# Reading a Helical Groove: Mutations on a Minibinder for a Tetratricopeptide Repeat Protein

The target is a tetratricopeptide repeat protein from Nitrospira sp., perhaps one domain of it. Target sequence: MTIKNGDAPDNISCVNRLTIQDCLERLRQLTDTLALCPTDIITRCELAALLERLGQHEEALANWNAALSSQPNNLMAREGSARCRQWMGRSLQFPS

The binder is an 85-residue minibinder of three helices. Starting sequence: SKLTKKEKKMKKRQNKVIIKIFEMAIDELKEMIDKAGDKEGKKILDSIKKFIKELKKLVDKGELSRAGANVMFDKLDDLYKKVNS

This is the structural model for those sequences.
């Protein structure tokens, strides 16, 4: 992803820019679904991915781990958890 | 009991993130409204800013309901549609 001047108005490609409006719509749908079915692993992973994309790594980790509680073999959740743990473990020391 | 405490904690964390996303939307809408010179949109945005202050109080207490959050989702969606019309 190039983050330089990708917001130019004459650029037709919307693939490089996710609108906040889209994020709001996805967030409402995901949280509505999880309120009805808290163990929906696909929805849980989609929420975790959205949060990670928005820079919310602690909350993303919580949701990746919730998915792993239900499906330990889920590759996407294992990769997501690992990425978020690296962010959180940069300053981690083993006290014991 | 213990399960209830964990559910409350997760809900509160989730709602704090939702508030951050609402604030991002408010910033974007402000920019669009200023560009368009939309005086009516500015009044609506000012009312939305008052609502988010109340939502923040509810989140801090762990009392923001799904229905309460959906009122803000609706207000933001309506304003986006108005500005883009």
């Amino acid at each position: 992803m190039t983050i330089k001047n990708g917001d130019a108005p004459d650029n037709i490609s919307c693939v490089n820019r996710l609108t906040i409006q889209d994020c709001l719509e996805r967030l409402r749908q995901l949280t509505d679904t999880l309120a009805l079915c808290p163990t929906d692993i696909i929805t849980r992973c989609e929420l975790a991915a959205l949060l990670e994309r928005l820079g919310q790594h602690e909350e993303a980790l919580a949701n990746w781990n919730a998915a792993l509680s239900s499906q330990p073999n889920n590759l996407m959740a294992r990769e997501g958890s690992a990425r978020c743990r690296q962010w959180m473990g940069r300053s981690l020391q083993f006290p014991s | 009991s213990k399960l209830t405490k964990k559910e409350k904690k997760m809900k509160k964390r989730q709602n704090k993130v939702i508030i951050k996303i609402f604030e991002m939307a408010i910033d974007e809408l402000k920019e669009m409204i200023d560009k368009a010179g939309d005086k009516e949109g500015k009044k609506i945005l000012d009312s939305i800013k008052k609502f988010i202050k109340e939502l923040k109080k509810l989140v801090d207490k762990g009392e923001l309901s799904r229905a309460g959050a959906n009122v803000m989702f609706d207000k933001l969606d309506d304003l986006y549609k108005k500005v883009n019309s």

Where do they meet? The binder lays helices 1 and 3 on the target. Helix 1 brings V17, I18, I21, F22 and M24 to a greasy strip that includes the target's L24, L27, L51 and L54. Helix 3 adds F73, L76 and Y80 around the target's L24, plus two charge pairs: binder R66 with target D32, and binder D74 with target R28.

The structures are computed, and each verdict on binding comes from scoring those modelled interfaces, not from an experiment. Each candidate is compared with the template, the best design so far, and replaces it only if it is predicted to be better.

## I18V and D77L

What happens if helix 1 trades I18 for a slightly smaller V, while helix 3 trades the charged D77 for a greasy L?

Prediction: this candidate is a better predicted binder, and both mutations enter the template. V18 still rests against the target's L27. D77 only grazes the target's Q21, whereas L77 reaches L24 and E25. A likely reason is that a greasy side chain suits L24 better than a charged one, though the two mutations are not tested apart.

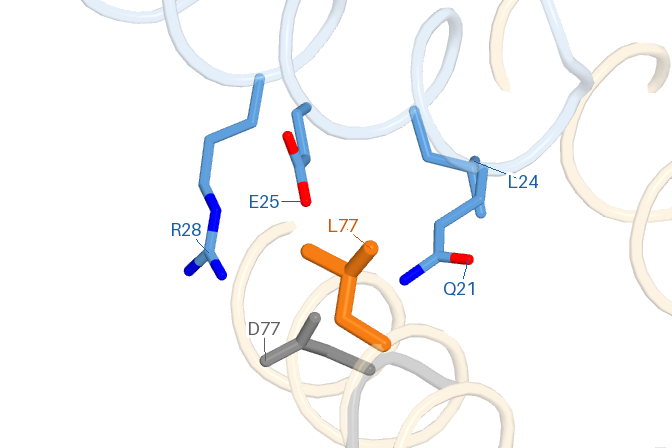
Close-up of D77L near target residues Q21, L24, E25 and R28, with the old side chain gray, the new one orange and the target's residues blue. The close-ups each come from a single predicted structure, whose polar contacts are dashed; only those that persist from model to model count as bonds in the text.

## V18A

Position 18 accepts V. Can helix 1 go smaller still, to A?

Prediction: predicted binding is far weaker, and the template stays. V18 sits against the target's L27; with A18 the model no longer places the binder reliably, so there are no new contacts to read. Since this mutation is alone, the loss belongs to it. Probably A is too small to cover L27.

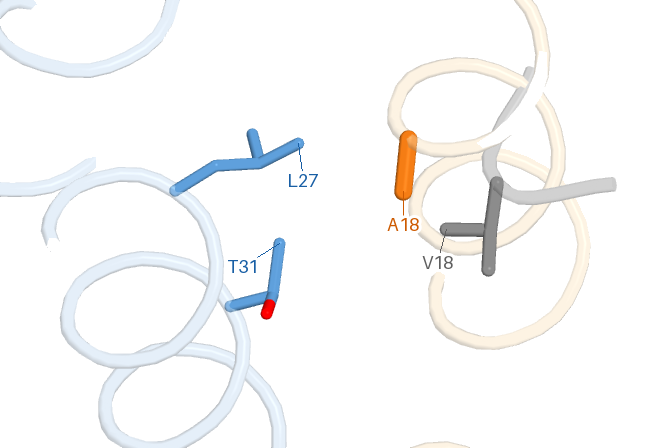
Close-up of V18A, with target residues L27 and T31.

## M10T

Near the start of helix 1, what if the long, greasy M10 becomes the short, polar T?

Prediction: the candidate is expected to bind more weakly than the template, which is kept. M10 lies against the target's A62 and N63, and T10 holds no lasting contact. Q14 picks up the target's E59, but R13 loses E59, V17 loses L51 and V18 loses L27. The shorter side chain probably cannot reach the surface that M10 covers.

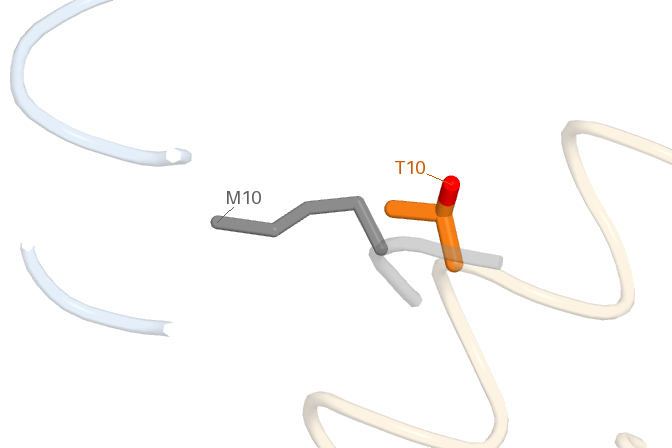
Close-up of M10T, with the old binder laid onto the new pose; no target residue is close enough to be drawn.

## M24F

Further along helix 1, would an aromatic ring do better than the flexible M24?

Prediction: M24F is a poorer predicted binder, so M24 remains. M24 makes only light contact with the target's I20 and L54; F24 turns up against M1 instead. Elsewhere, M10 loses N63 and V17 loses Q56. Perhaps the bulkier, stiffer ring is harder to fit here.

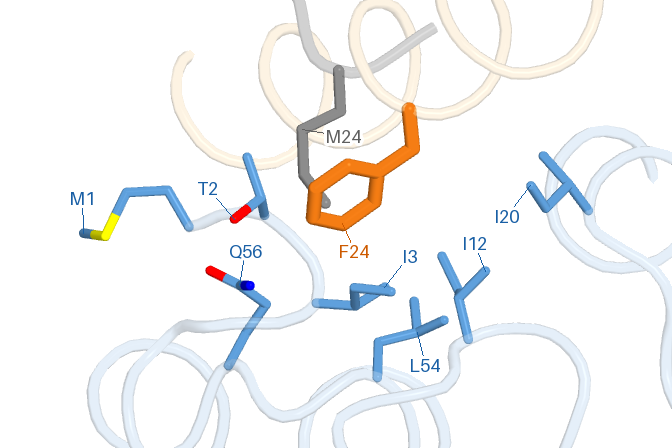
Close-up of M24F, with target residues M1, T2, I3, I12, I20, L54 and Q56.

## Q14T

Q14 touches the target's T31 from helix 1. Does a smaller polar residue, T, serve as well?

Prediction: predicted affinity increases, and T14 joins the template. T14 still touches T31 and adds a hydrogen bond to the target's R44. Around it, M10 gains A66 and M24 gains Q56, while V17 loses Q56. It seems that a compact side chain that keeps some polarity suits this spot.

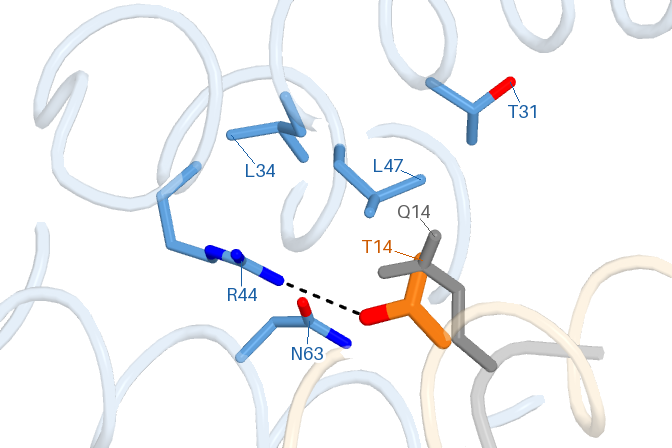
Close-up of Q14T, with target residues T31, L34, R44, L47 and N63.

## I52K and R66Q

One mutation is on helix 2, the other removes the positive charge of R66 on helix 3. How much does that charge matter?

Prediction: predicted affinity is about unchanged, and neither mutation is carried forward. Residue 52 has no lasting target contact before or after. Q66 gives up the salt bridge with the target's D32, yet keeps the hydrogen bond to T31 and its place against T31, D32 and A35. Those retained contacts may make up for the lost charge pair.

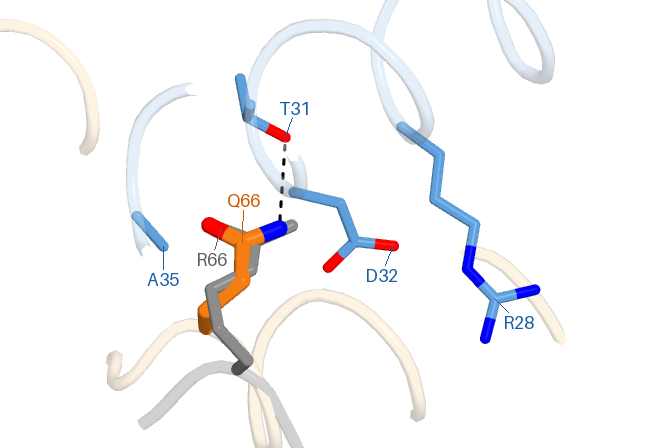
Close-up of R66Q, with target residues R28, T31, D32 and A35.

## V17L and Y80Q

Can helix 1 carry a larger greasy residue at 17, while helix 3 swaps the aromatic Y80 for the polar Q?

Prediction: the candidate is expected to bind about as well as the template, which stays. V17 touches the target's E59; L17 touches L47, L51 and E59. Y80 covers Q21 and L24; Q80 hydrogen-bonds to Q21 but leaves L24. Greasy contact gained at one position may offset what is lost at the other.

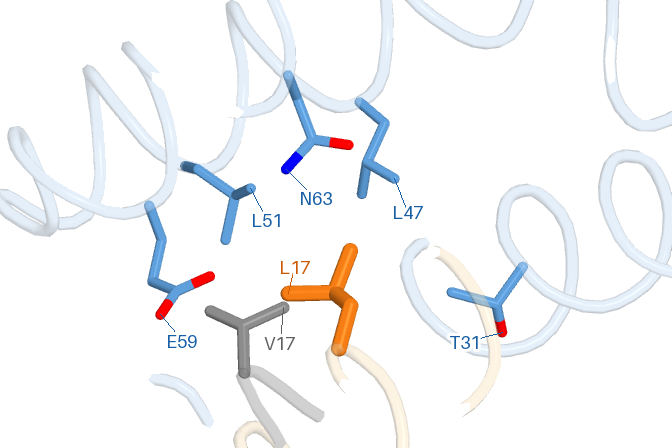
Close-up of V17L, with target residues T31, L47, L51, E59 and N63.

## N70F and Y80I

Now helix 3 takes two greasy residues, F for N70 and I for Y80. Does more grease help?

Prediction: this candidate is a far poorer predicted binder, and the template holds. N70 lies on the target's R28 and hydrogen-bonds to D32, and Y80 covers Q21 and L24. With both changed, the binder has no dependable placement. F70 may be too large for N70's place, but the pair cannot be separated.

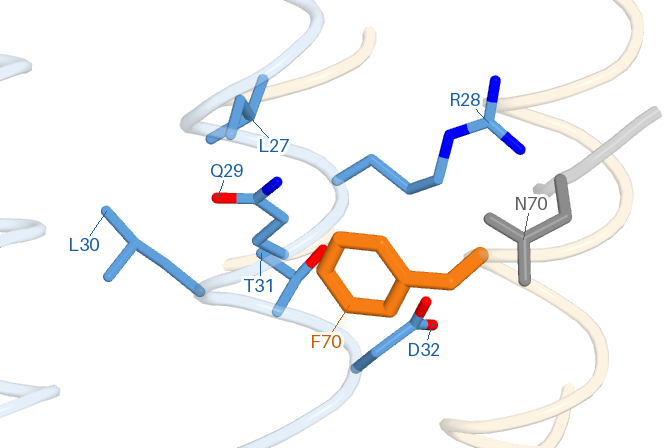
Close-up of N70F, with the variant laid onto the earlier design's pose and target residues L27, R28, Q29, L30, T31 and D32.

## F73T and L77F

What if the aromatic ring moves along helix 3, leaving position 73 as F becomes T and arriving at 77 as L becomes F?

Prediction: predicted binding is essentially the same, and the template is kept. F73 covers the target's L24, L27 and R28; T73 keeps L24 and R28. F77 touches L24 and E25, just as L77 does. N70 loses R28 and D32, and N84 loses Q21. Position 77 seems to accept either greasy side chain.

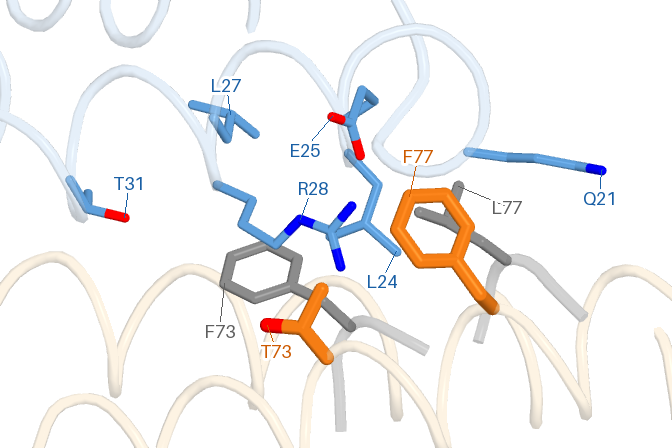
Close-up of L77F and F73T, with target residues Q21, L24, E25, L27, R28 and T31.

## D38S and K42Q

Both of these charged residues, D38 in a loop and K42 on helix 2, become neutral. Can residues away from the interface matter?

Prediction: the candidate is predicted to bind more tightly, and both mutations enter the template. Neither position has a lasting target contact, before or after. R66 gains the target's L36, while N84 loses its hydrogen bond to Q21. The contacts do not really explain the gain, nor show which mutation brings it.

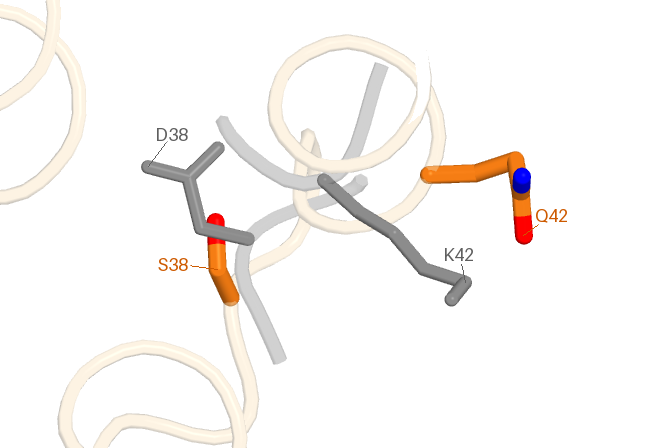
Close-up of D38S and K42Q, with the old binder laid onto the new pose; no target residue is close enough to be drawn.

## E7T

At the start of helix 1, E7 grazes the target's P38 and T39. Is its negative charge needed?

Prediction: E7T leaves predicted affinity roughly level, so E7 stays. T7 rests against P38, while T14 loses T31 and the backbone of N70 loses a hydrogen bond to R28. The charge is probably not important at this edge.

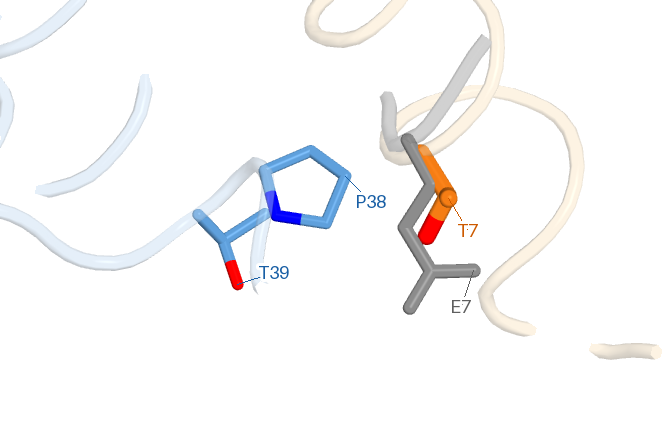
Close-up of E7T, with target residues P38 and T39.

## V17A and R66Q

R66Q returns, this time beside V17A, which shortens a greasy side chain on helix 1. Does the pair hold?

Prediction: predicted affinity decreases, and the template is unchanged. V17 touches the target's L47, L51 and E59; A17 loses L47. Q66 loses the salt bridge with D32 but hydrogen-bonds to T31 and D32. K6 and E28 also lose hydrogen bonds to the target's backbone. The smaller A17 is a plausible cause, but this pair does not isolate it.

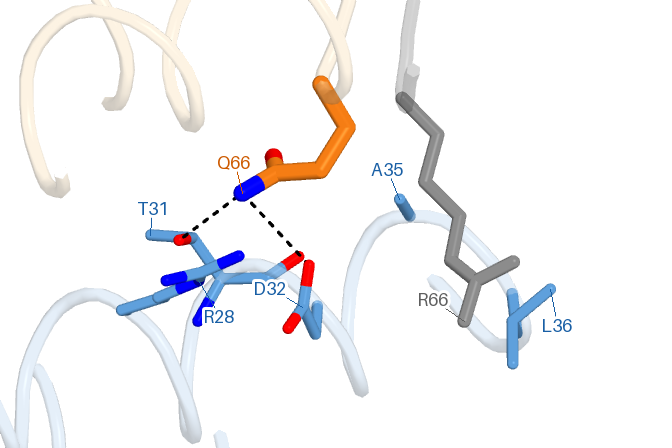
Close-up of R66Q, with target residues R28, T31, D32, A35 and L36.

## N84Q

Near the end of helix 3, N84 grazes the target's Q21. Does a longer side chain with the same chemistry help?

Prediction: there is no real change in predicted binding, and N84 stays. Q84 does form a hydrogen bond to Q21, but the backbone of N70 loses one to R28. One extra polar contact at this edge probably counts for little.

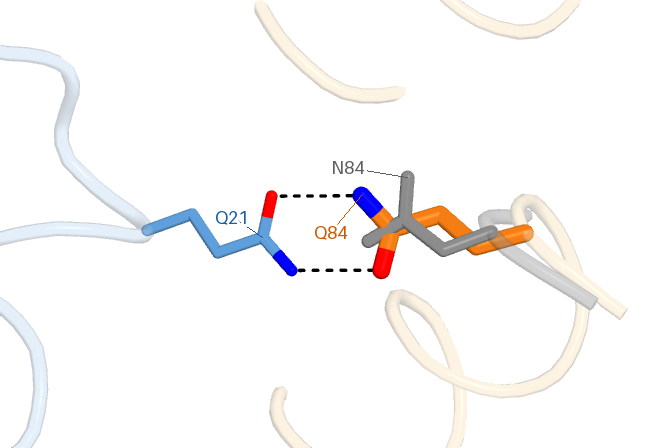
Close-up of N84Q, with target residue Q21.

## E7D

Back at position 7, what if the charge stays and the side chain shortens?

Prediction: E7D is about as good a predicted binder as the template, which is kept. D7 grazes P38 and T39 just as E7 does. With such light contact, size probably matters as little here as charge.

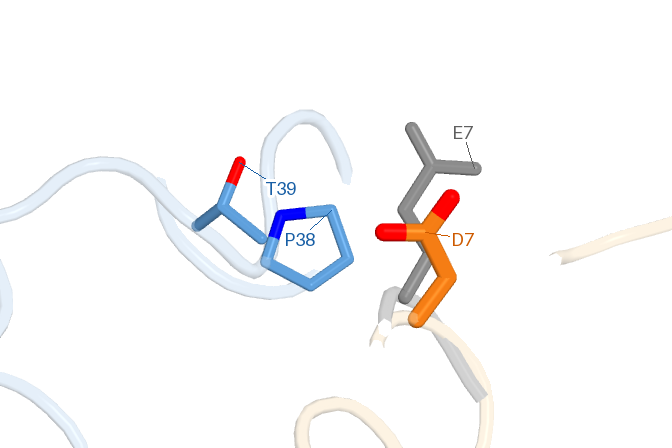
Close-up of E7D, with target residues P38 and T39.

## L76E

L76 faces the target's L24 from helix 3. What does a negative charge do there?

Prediction: L76E is predicted to bind far more weakly, and the template stays. E76 keeps no lasting contact with the target, and E28 loses T19 and its hydrogen bond to the backbone of I20. This mutation is alone, so the loss is its own. A charged side chain is probably a poor partner for greasy L24.

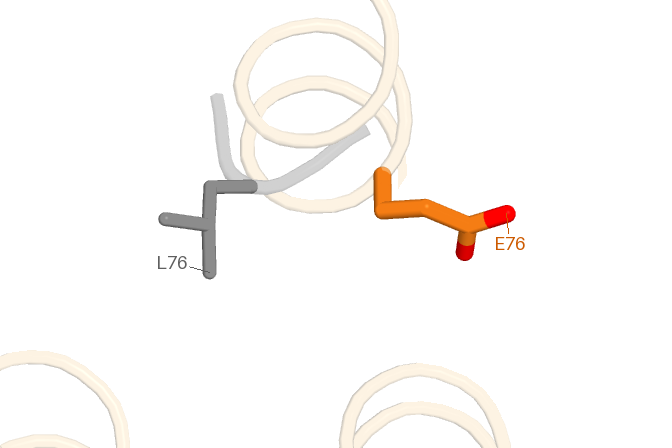
Close-up of L76E, with the old binder laid onto the new pose; no target residue is close enough to be drawn.

## E28M and F73E

Helix 1 loses a charge at 28 and helix 3 gains one at 73. Is that a fair exchange?

Prediction: this candidate is expected to reduce affinity greatly, so neither mutation is kept. E28 touches T19 and I20 and hydrogen-bonds to the backbone of I20 and Q21; F73 covers L24 and R28. The model finds no trustworthy placement for the pair. M28 cannot replace E28's side-chain hydrogen bonds, which may contribute, but the blame cannot be divided.

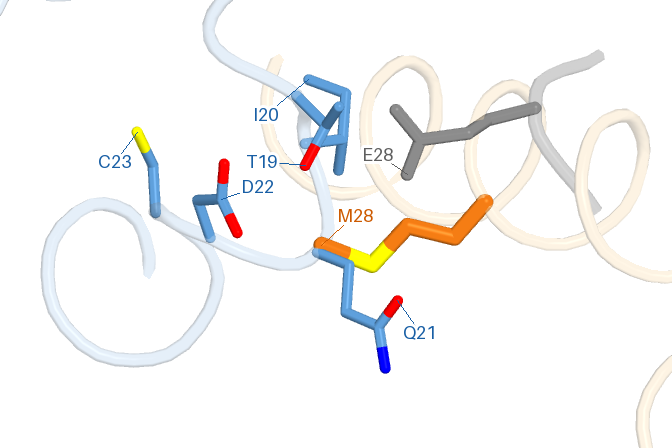
Close-up of E28M, with the variant laid onto the earlier design's pose and target residues T19, I20, Q21, D22 and C23.

## I21V

I21 rests against the target's L27 from helix 1. Can it lose a little bulk?

Prediction: predicted binding is nearly identical, and I21 stays. V21 touches L27 as well. The two are close in size and equally greasy, which probably explains the tie.

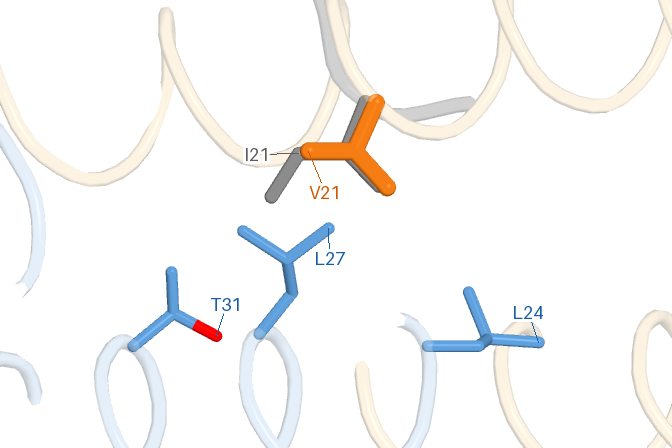
Close-up of I21V, with target residues L24, L27 and T31.

## K20N and N70Q

K20 grazes the target's Q56 and E59, and N70 hydrogen-bonds to R28 and D32. What if 20 becomes N and 70 becomes the longer Q?

Prediction: the candidate is a much poorer predicted binder, and the template remains. The binder's placement is lost, so no new contacts can be trusted. Q70 is still polar, so its extra length may be the trouble, as F70's bulk may be, but K20N shares the suspicion.

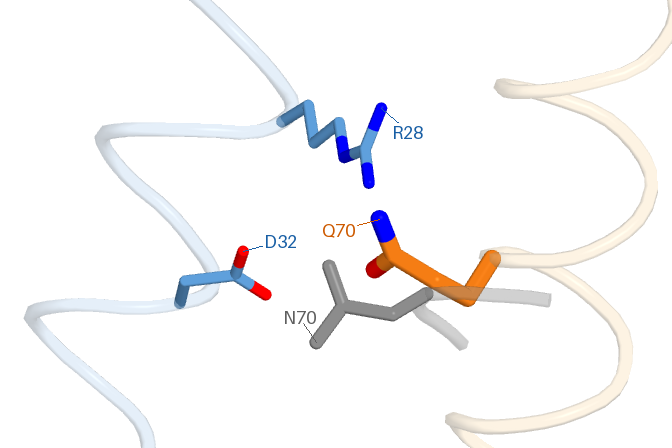
Close-up of N70Q, with target residues R28 and D32.

## K6E and F73H

Finally for helix 1's first turns, K6 reverses its charge, while on helix 3 F73 becomes H. Does the interface tolerate both?

Prediction: predicted binding is far weaker, and neither mutation is adopted. K6 touches T39 and hydrogen-bonds to S70 and to the backbone of S69; F73 covers L24 and R28. With both changed, the pose is no longer reliable. Reversing the charge at 6 may disrupt its contacts, but F73H could be equally responsible.

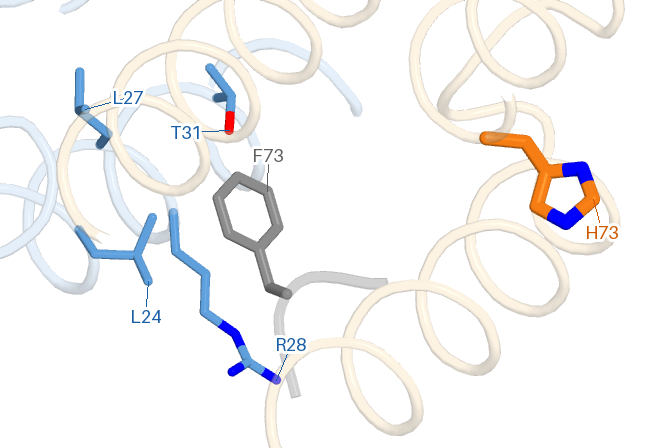
Close-up of F73H, with the variant laid onto the earlier design's pose and target residues L24, L27, R28 and T31.

## The best design and what this target wants

The best design is the template carrying I18V, D77L, Q14T, D38S and K42Q. It is a far better predicted binder than the start, with a confidently modelled interface. Final sequence: SKLTKKEKKMKKRTNKVVIKIFEMAIDELKEMIDKAGSKEGQKILDSIKKFIKELKKLVDKGELSRAGANVMFDKLLDLYKKVNS

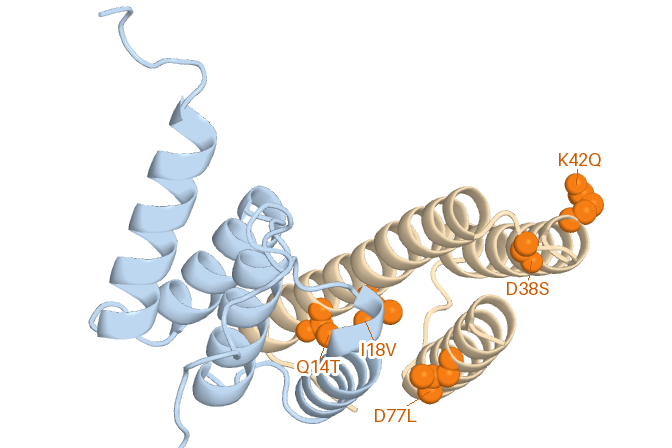
The whole final complex, target pale blue and binder pale orange, with the side chains that differ from the start as orange spheres.

On helix 1, the predictions favor greasy side chains of the right size facing the target's leucines. Position 18 wants V or I rather than A, and 21 takes I or V. At 17, V and L both pass, while A is doubtful. Positions 10 and 24 favor M over the single alternative tried at each, and 14 favors a compact, polar T. K6 and E28 are best left alone, though each was changed only alongside a mutation at 73.

On helix 3, L76 should stay greasy to meet L24; a negative charge there is the clearest thing to avoid. Position 77 accepts L or F. At 73, T passes beside L77F, while E and H appear only in failed pairs, so F is the cautious choice. N70 also looks worth keeping, with the same caveat. R66 makes a salt bridge with D32, yet Q passes in one pair, so the charge looks helpful at most.

The edges at 7 and 84 are forgiving. The gain from D38S and K42Q is a reminder that positions away from the target can shift a prediction for reasons the contacts do not reveal.